# Substitutions in a nanobody designed against a SirA family protein

The target is a SirA family protein from Actinomycetota, or possibly one domain of it.

Target sequence: MTDNVLTVDCSGLSCPEPALAAKKALTSTKSGIVEVLVDSTTSRDNVLRAGKRACWAGEALERDEGGFRVVFRK

Starting nanobody (VHH), numbered sequentially along the chain: QVQLQESGGGLVQAGGSLRLSCAASGSSSPFLKMDWDRQAPGKQRELVATIFLSGNTNYADSVKGRFTISRDNAKNTVYLQMNSLKPEDTAVYYCNARGMIIYRGGNNYWGQGTQVTVSS

A model of the two together, with the target as the first chain:
Amino acid sequence: MTDNVLTVDCSGLSCPEPALAAKKALTSTKSGIVEVLVDSTTSRDNVLRAGKRACWAGEALERDEGGFRVVFRK
Amino acid sequence: QVQLQESGGGLVQAGGSLRLSCAASGSSSPFLKMDWDRQAPGKQRELVATIFLSGNTNYADSVKGRFTISRDNAKNTVYLQMNSLKPEDTAVYYCNARGMIIYRGGNNYWGQGTQVTVSS
Repeated sequence: MTDNVLTVDCSGLSCPEPALAAKKALTSTKSGIVEVLVDSTTSRDNVLRAGKRACWAGEALERDEGGFRVVFRK
Repeated sequence: QVQLQESGGGLVQAGGSLRLSCAASGSSSPFLKMDWDRQAPGKQRELVATIFLSGNTNYADSVKGRFTISRDNAKNTVYLQMNSLKPEDTAVYYCNARGMIIYRGGNNYWGQGTQVTVSS
């Protein structure tokens, strides 16, 4: 169920790097949970869009120290 | 496990050129970015050049126009072409890679370094 969690740490990276990393991680993963860490609302939105295009259901959560955690499930 | 191996260092006269290589093994996923750093004796380690997943690059001001970072994704190798070398470029050059996926041991990898010496 949640045993297969992959974390992609895009902290400190600017457009287009987070969306590209998310796309590569999601297209190379069959199922499970993929988590992408980003710093800005722009990167959050771009990562969510990349996930939608890769047919992964995603949601974004704010991190306590700022930035976002975008979680994808399939 | 991921291993980085630098090569291409050596002794060269000022004005000359060298090409450094950093070959990565043991990784099946791409790297988010790959860097060349350098450290001269008695000085702090300095970032020289970066290449990102997108292919975008950044350079330290001291090397702009003289150094070019590039990569070959098929060989999982990054290069640093160093032209118009100066004695001030003398240092140990280190390859650093940031893996896309975080594992228990982290996602930051370093090579052992290769010596570049530029004589006047």

All structures and binding outcomes here are computed predictions, not measurements.

## Step 1: F52→L

F52, in the nanobody's CDR2, lies against target residues L13 and E17. With leucine in its place, the design scores about level with the start, which is retained. L52 still touches E17 but no longer reaches L13, suggesting that a smaller hydrophobic side chain can do without that contact.

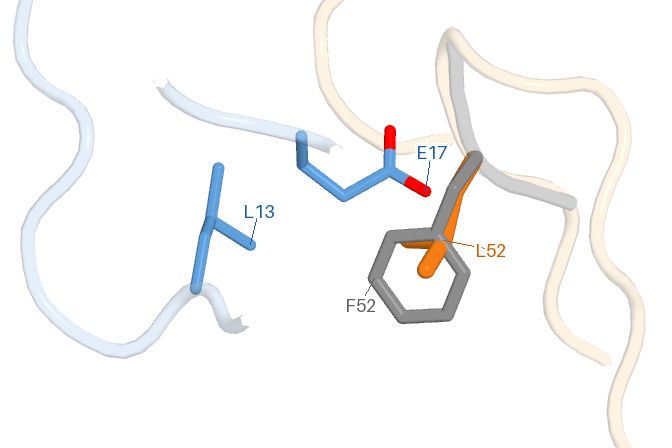
F52→L beside target L13 and E17, with the old side chain in gray, the new one in orange and target residues in blue. Here and below, any dashes link polar atoms that lie close in one sampled model; some don't hold up in repeat predictions, and the text doesn't count them.

## Step 2: L53→R

L53, also in CDR2, makes a backbone hydrogen bond to target E17 and rests on L20, A21 and K24 of the same helix. Arginine makes the modelled interaction far weaker, and leucine stays. The variant cannot be placed reliably on the target. A positive charge probably suits neither the nonpolar L20 and A21 nor the like-charged K24.

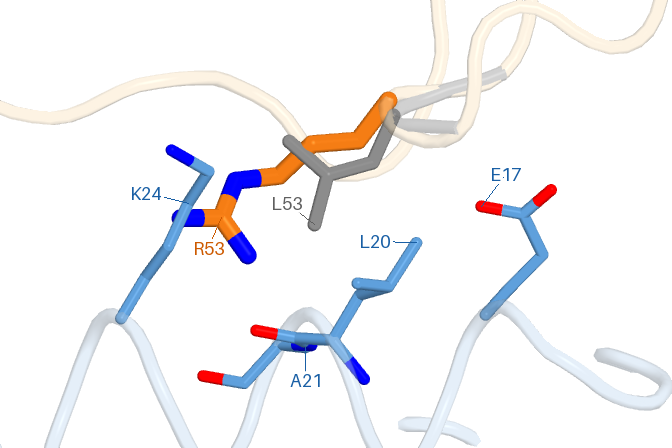
L53→R near target E17, L20, A21 and K24, with the variant laid onto the earlier design's pose.

## Step 3: F52→H

Histidine replaces the CDR2 phenylalanine that touches target L13 and E17. The variant scores below the starting design and is dropped. H52 contacts only E17, but so did leucine, at no apparent cost. The greater polarity of histidine is therefore a likelier cause than the lost L13 contact.

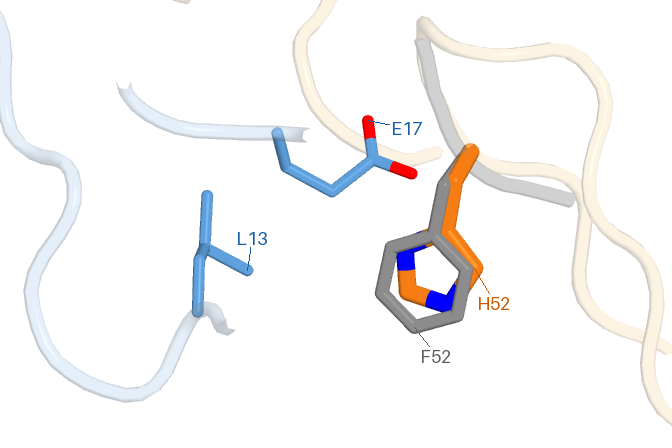
F52→H with target L13 and E17.

## Step 4: I102→V

I102, in CDR3, forms a backbone-to-backbone hydrogen bond with T7 on a target strand and touches T7 and D9. The modelled interaction gets stronger with valine, and this variant becomes the best design so far.

V102 keeps the hydrogen bond and the packing against T7 but loses touch with D9. Both side chains are β-branched and suit strand pairing, and the shorter one may fit more easily beside the charged aspartate. The contacts alone do not explain the gain.

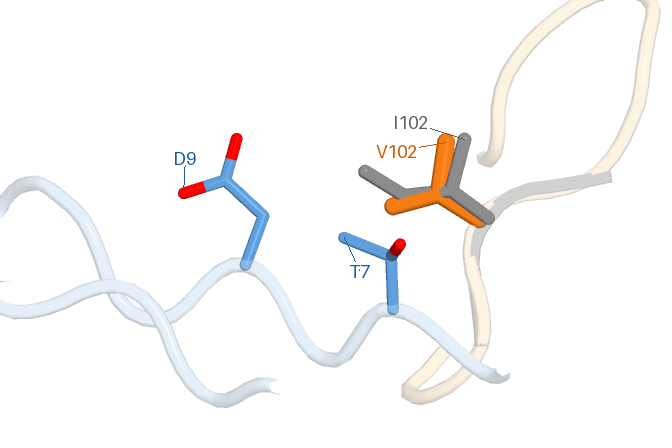
I102→V with target T7 and D9.

## Step 5: I101→F

In the design carrying V102, the neighboring CDR3 residue I101 contacts target L6. Changing it to phenylalanine strengthens the modelled interaction, so F101 is carried forward along with V102.

The ring touches V8 and A25 as well as L6, apparently filling a hydrophobic space between the target's strand and helix. Nanobody L32 and M100 also gain contact with V8. Nanobody R98 loses its salt bridge to target D9, a loss that the added packing seems to outweigh.

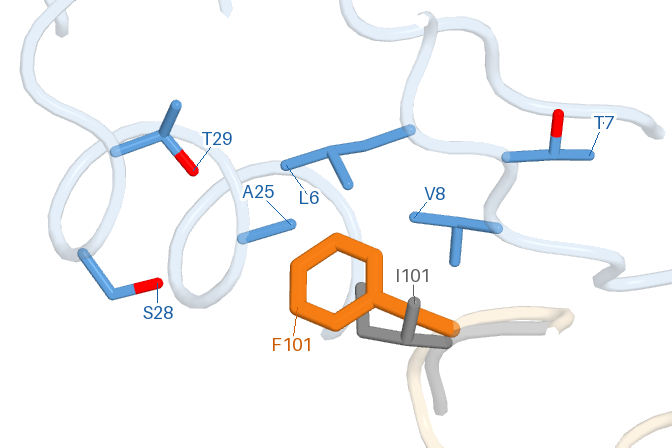
I101→F among target L6, T7, V8, A25, S28 and T29.

## Step 6: F101→P

Proline takes the place of the CDR3 ring that spans target L6, V8 and A25. The result scores far below the best design so far, and F101 is kept. P101 reaches only L6. Besides giving up hydrophobic packing, proline restricts the backbone and lacks an amide hydrogen, which may disturb the strand pairing at neighboring V102.

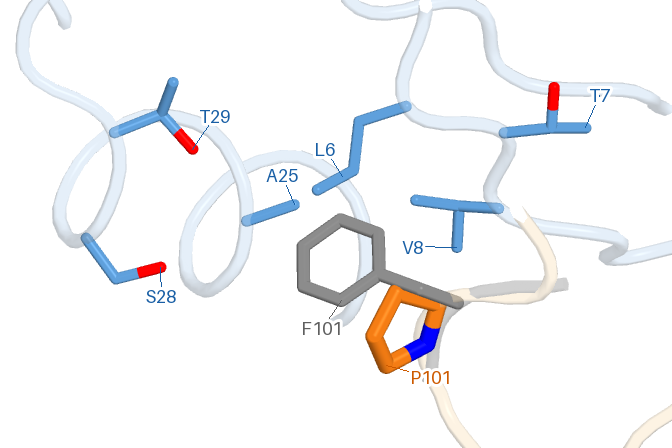
F101→P among target L6, T7, V8, A25, S28 and T29.

## Step 7: S54→F

S54, in CDR2, hydrogen bonds to target E17 through both its backbone and its side chain. With phenylalanine, the modelled interaction gets much weaker, and the substitution is discarded. No dependable binding arrangement is predicted. The ring has no hydroxyl to offer the glutamate and is probably too bulky for this close approach to the helix.

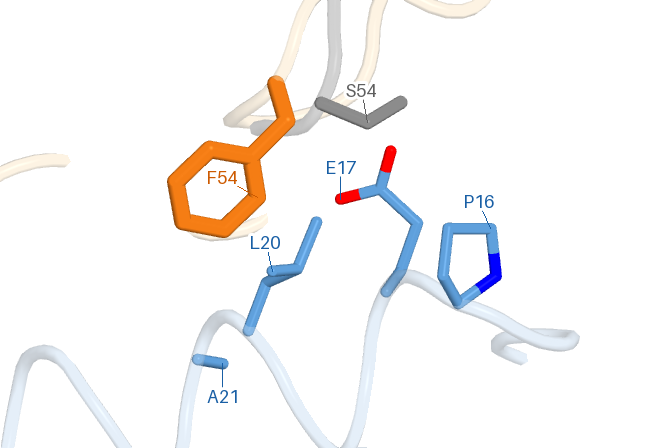
S54→F near target P16, E17, L20 and A21.

## Step 8: L53→K

Lysine is substituted for the CDR2 leucine that covers target L20, A21 and K24 and bonds to E17 through its backbone. This design falls far below the best design so far, which stands. As with arginine, its position on the target is uncertain. Again the likely problem is a positive charge on a largely nonpolar patch next to K24.

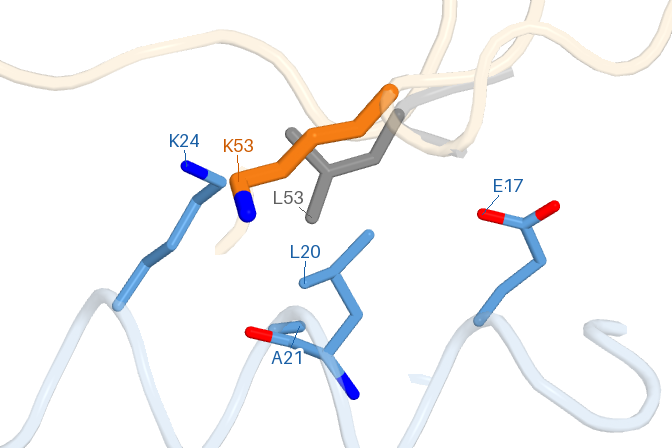
L53→K near target E17, L20, A21 and K24, with the variant laid onto the earlier design's pose.

## Step 9: L53→F

The same leucine, with its contacts to target E17, L20, A21 and K24, now becomes phenylalanine. The modelled interaction is essentially unchanged, and L53 is retained. F53 preserves the backbone hydrogen bond and the packing along the helix, while nanobody P30 gains a contact with K24. The patch appears to accept either an aliphatic or an aromatic side chain of substantial size.

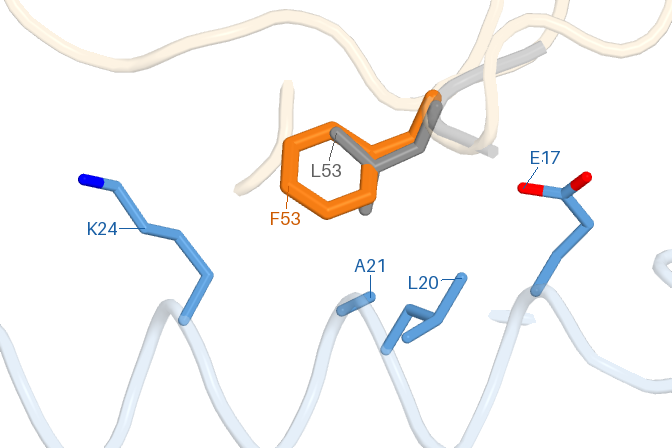
L53→F with target E17, L20, A21 and K24.

## Step 10: K33→L

K33, in the nanobody's CDR1, only grazes target L13. Replacing it with leucine greatly weakens the modelled interaction, so lysine stays. The nanobody docks differently, with its L33 against target I33 and R73, away from the original site. The faint contact of K33 does not account for so large an effect. Lysine may help shape the binding surface, or leucine may favor a competing arrangement.

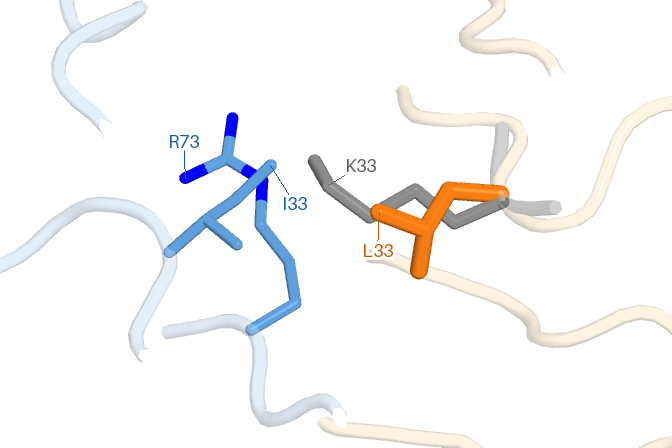
K33→L near target I33 and R73, with the old nanobody laid onto the new pose.

## Step 11: L53→R

Arginine is tried at position 53 again, now alongside F101 and V102, replacing the leucine that contacts target E17, L20, A21 and K24. The variant scores far below the best design so far and is set aside.

This time the model offers contacts to examine. R53 lies against K24, bringing like charges together, and lacks both the backbone hydrogen bond to E17 and the packing on L20 and A21. Nanobody L32 picks up A21, but repulsion and lost anchoring probably dominate.

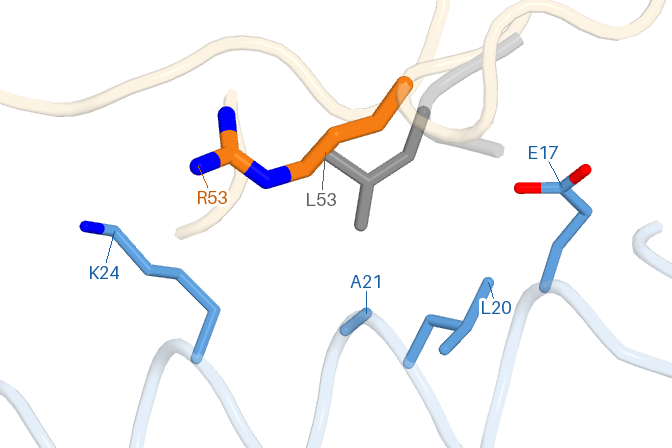
L53→R with target E17, L20, A21 and K24.

## Step 12: F52→T

F52, which lies against target L13 and E17, is changed to threonine. The modelled interaction gets weaker, and phenylalanine remains.

T52 touches E17 and hydrogen bonds to it, and nanobody N56 gains a hydrogen bond to E17 too. However, the L13 contact is gone, and nanobody L32 loses target V8. Taken with leucine and histidine, this suggests that hydrophobic bulk at position 52 is worth more than extra polar bonds to the glutamate.

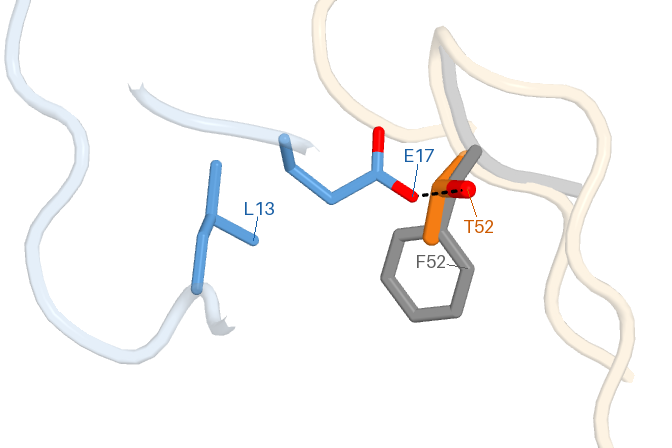
F52→T with target L13 and E17.

## Step 13: S54→N

Asparagine replaces the CDR2 serine whose backbone and hydroxyl both bond to target E17. It scores far below serine and is not adopted. The prediction settles on no trustworthy complex. Since asparagine can also donate hydrogen bonds, polarity alone seems insufficient, and the size and geometry of serine probably matter.

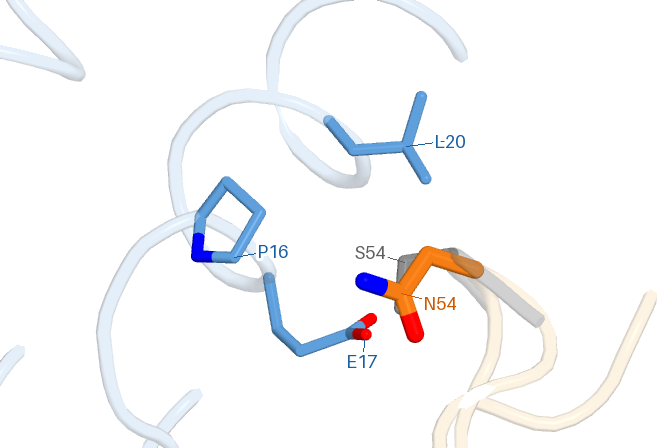
S54→N near target P16, E17 and L20.

## Step 14: S54→R

The serine that hydrogen bonds to target E17 is next exchanged for arginine. A far weaker modelled interaction results, and S54 is kept. The docking is again unreliable. Arginine could in principle form a salt bridge with E17, but like phenylalanine and asparagine it is larger than serine and may not fit while the backbone stays close to the glutamate.

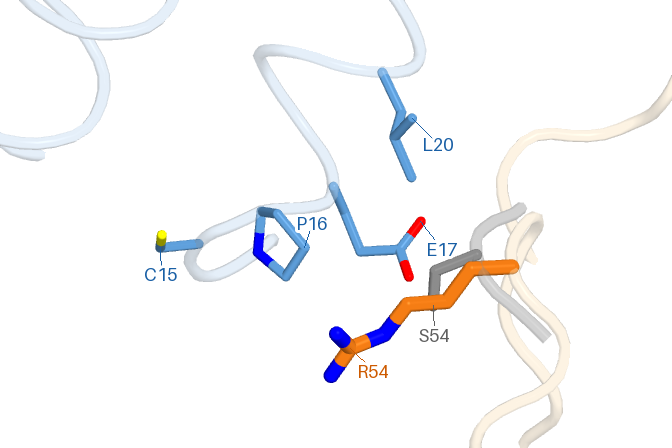
S54→R near target C15, P16, E17 and L20.

## Step 15: L53→S

Serine replaces L53, which packs along target L20, A21 and K24 and makes a backbone hydrogen bond to E17. The design scores far below the best design so far and is dropped.

S53 touches only K24, and both it and S54 lose their backbone hydrogen bonds to E17. Nanobody L32 trades target V8 for C10, F52 loses L13, K33 settles against L13, and S54 meets L20. A large hydrophobic residue at position 53 thus appears to hold CDR2 in place on the helix.

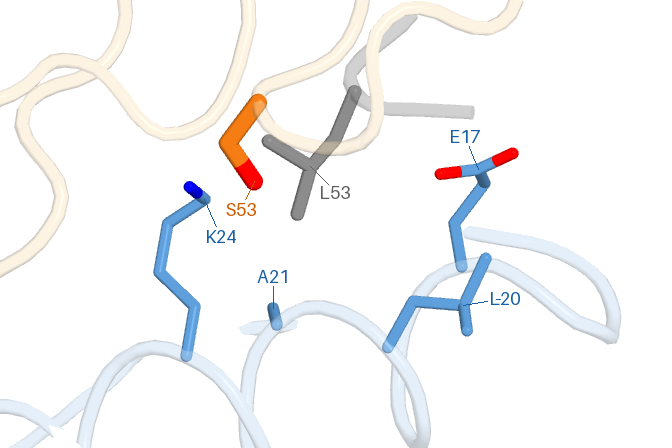
L53→S with target E17, L20, A21 and K24.

## Step 16: L32→M

L32, in CDR1, contacts target V8 and L13. Methionine weakens the modelled interaction, so leucine is retained. M32 keeps L13 but touches A21 instead of V8. Both side chains are hydrophobic, so the difference probably lies in shape, with branched leucine fitting near V8 better than the longer, more flexible methionine.

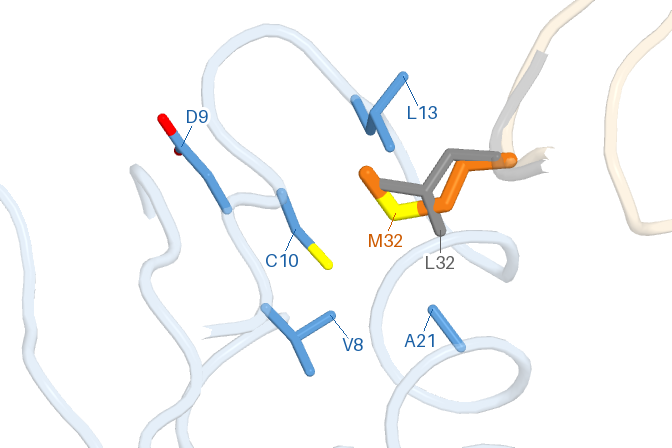
L32→M among target V8, D9, C10, L13 and A21.

## Step 17: L53→T

Threonine is placed at position 53, where leucine contacts target E17, L20, A21 and K24. The modelled interaction gets much weaker, and the best design so far is unchanged.

T53 touches A21 and K24 but misses L20, and the backbone hydrogen bonds from positions 53 and 54 to E17 disappear. As with serine, nanobody L32 moves from target V8 to C10, K33 meets L13 and S54 meets L20. Nanobody M100 also loses A21. Threonine seems too small and polar to seat the loop as leucine and phenylalanine do.

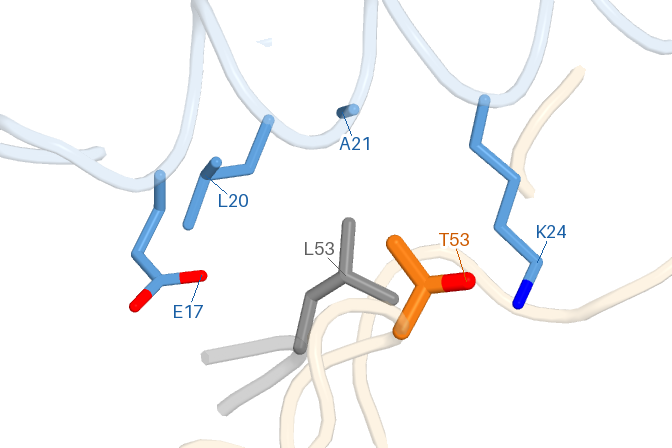
L53→T with target E17, L20, A21 and K24.

## Step 18: F101→A

Alanine removes the CDR3 ring that contacts target L6, V8 and A25. The variant scores below the best design so far and is not kept. A101 only brushes L6 and T7, presumably leaving the space between strand and helix unfilled. The penalty is smaller than with proline, consistent with proline imposing an additional backbone cost.

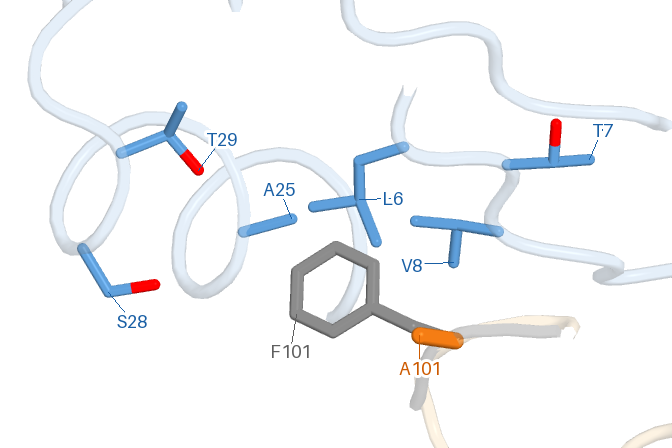
F101→A among target L6, T7, V8, A25, S28 and T29.

## Final design: I101→F/I102→V

The best design overall carries the substitutions from steps 4 and 5. It scores far above the start, and its interface is predicted with confidence.

Final sequence: QVQLQESGGGLVQAGGSLRLSCAASGSSSPFLKMDWDRQAPGKQRELVATIFLSGNTNYADSVKGRFTISRDNAKNTVYLQMNSLKPEDTAVYYCNARGMFVYRGGNNYWGQGTQVTVSS

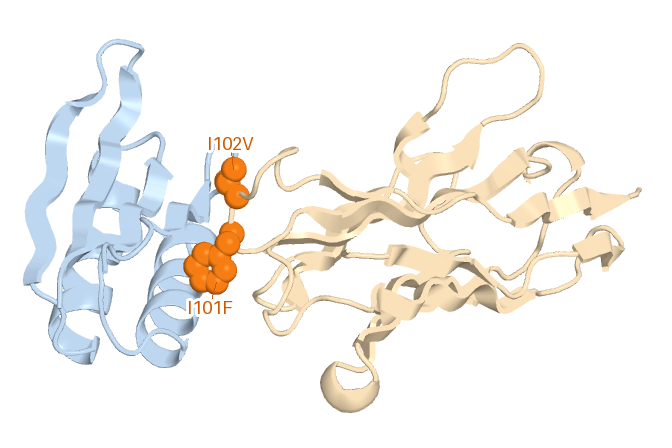
The whole final complex, with the target in pale blue, the nanobody in pale orange and the side chains that differ from the start as orange spheres.

## What the predictions favor against this target

Along the target's strand, the predictions favor backbone pairing with T7 from nanobody position 102, where valine does better than isoleucine. Position 101 is best served by a large hydrophobic ring reaching target L6, V8 and A25; alanine and especially proline are disfavored. Leucine is preferred to methionine at position 32, against V8 and L13. Nanobody M100 contacts V8 and A21, and R98 hydrogen bonds to the backbone of D9 and S11, but neither was varied.

On the helix, the predictions favor close hydrogen bonding from CDR2 to target E17. Position 54 needs serine among the residues tried, with all the larger replacements faring much worse. Position 53 needs a sizable hydrophobic side chain, leucine or phenylalanine, over L20, A21 and K24, while positive charges and small polar residues are best avoided there. Position 52 likewise favors phenylalanine or leucine over histidine or threonine. Nanobody K33 is worth keeping despite its slight contact, since leucine there changes the predicted docking and greatly weakens the modelled interaction.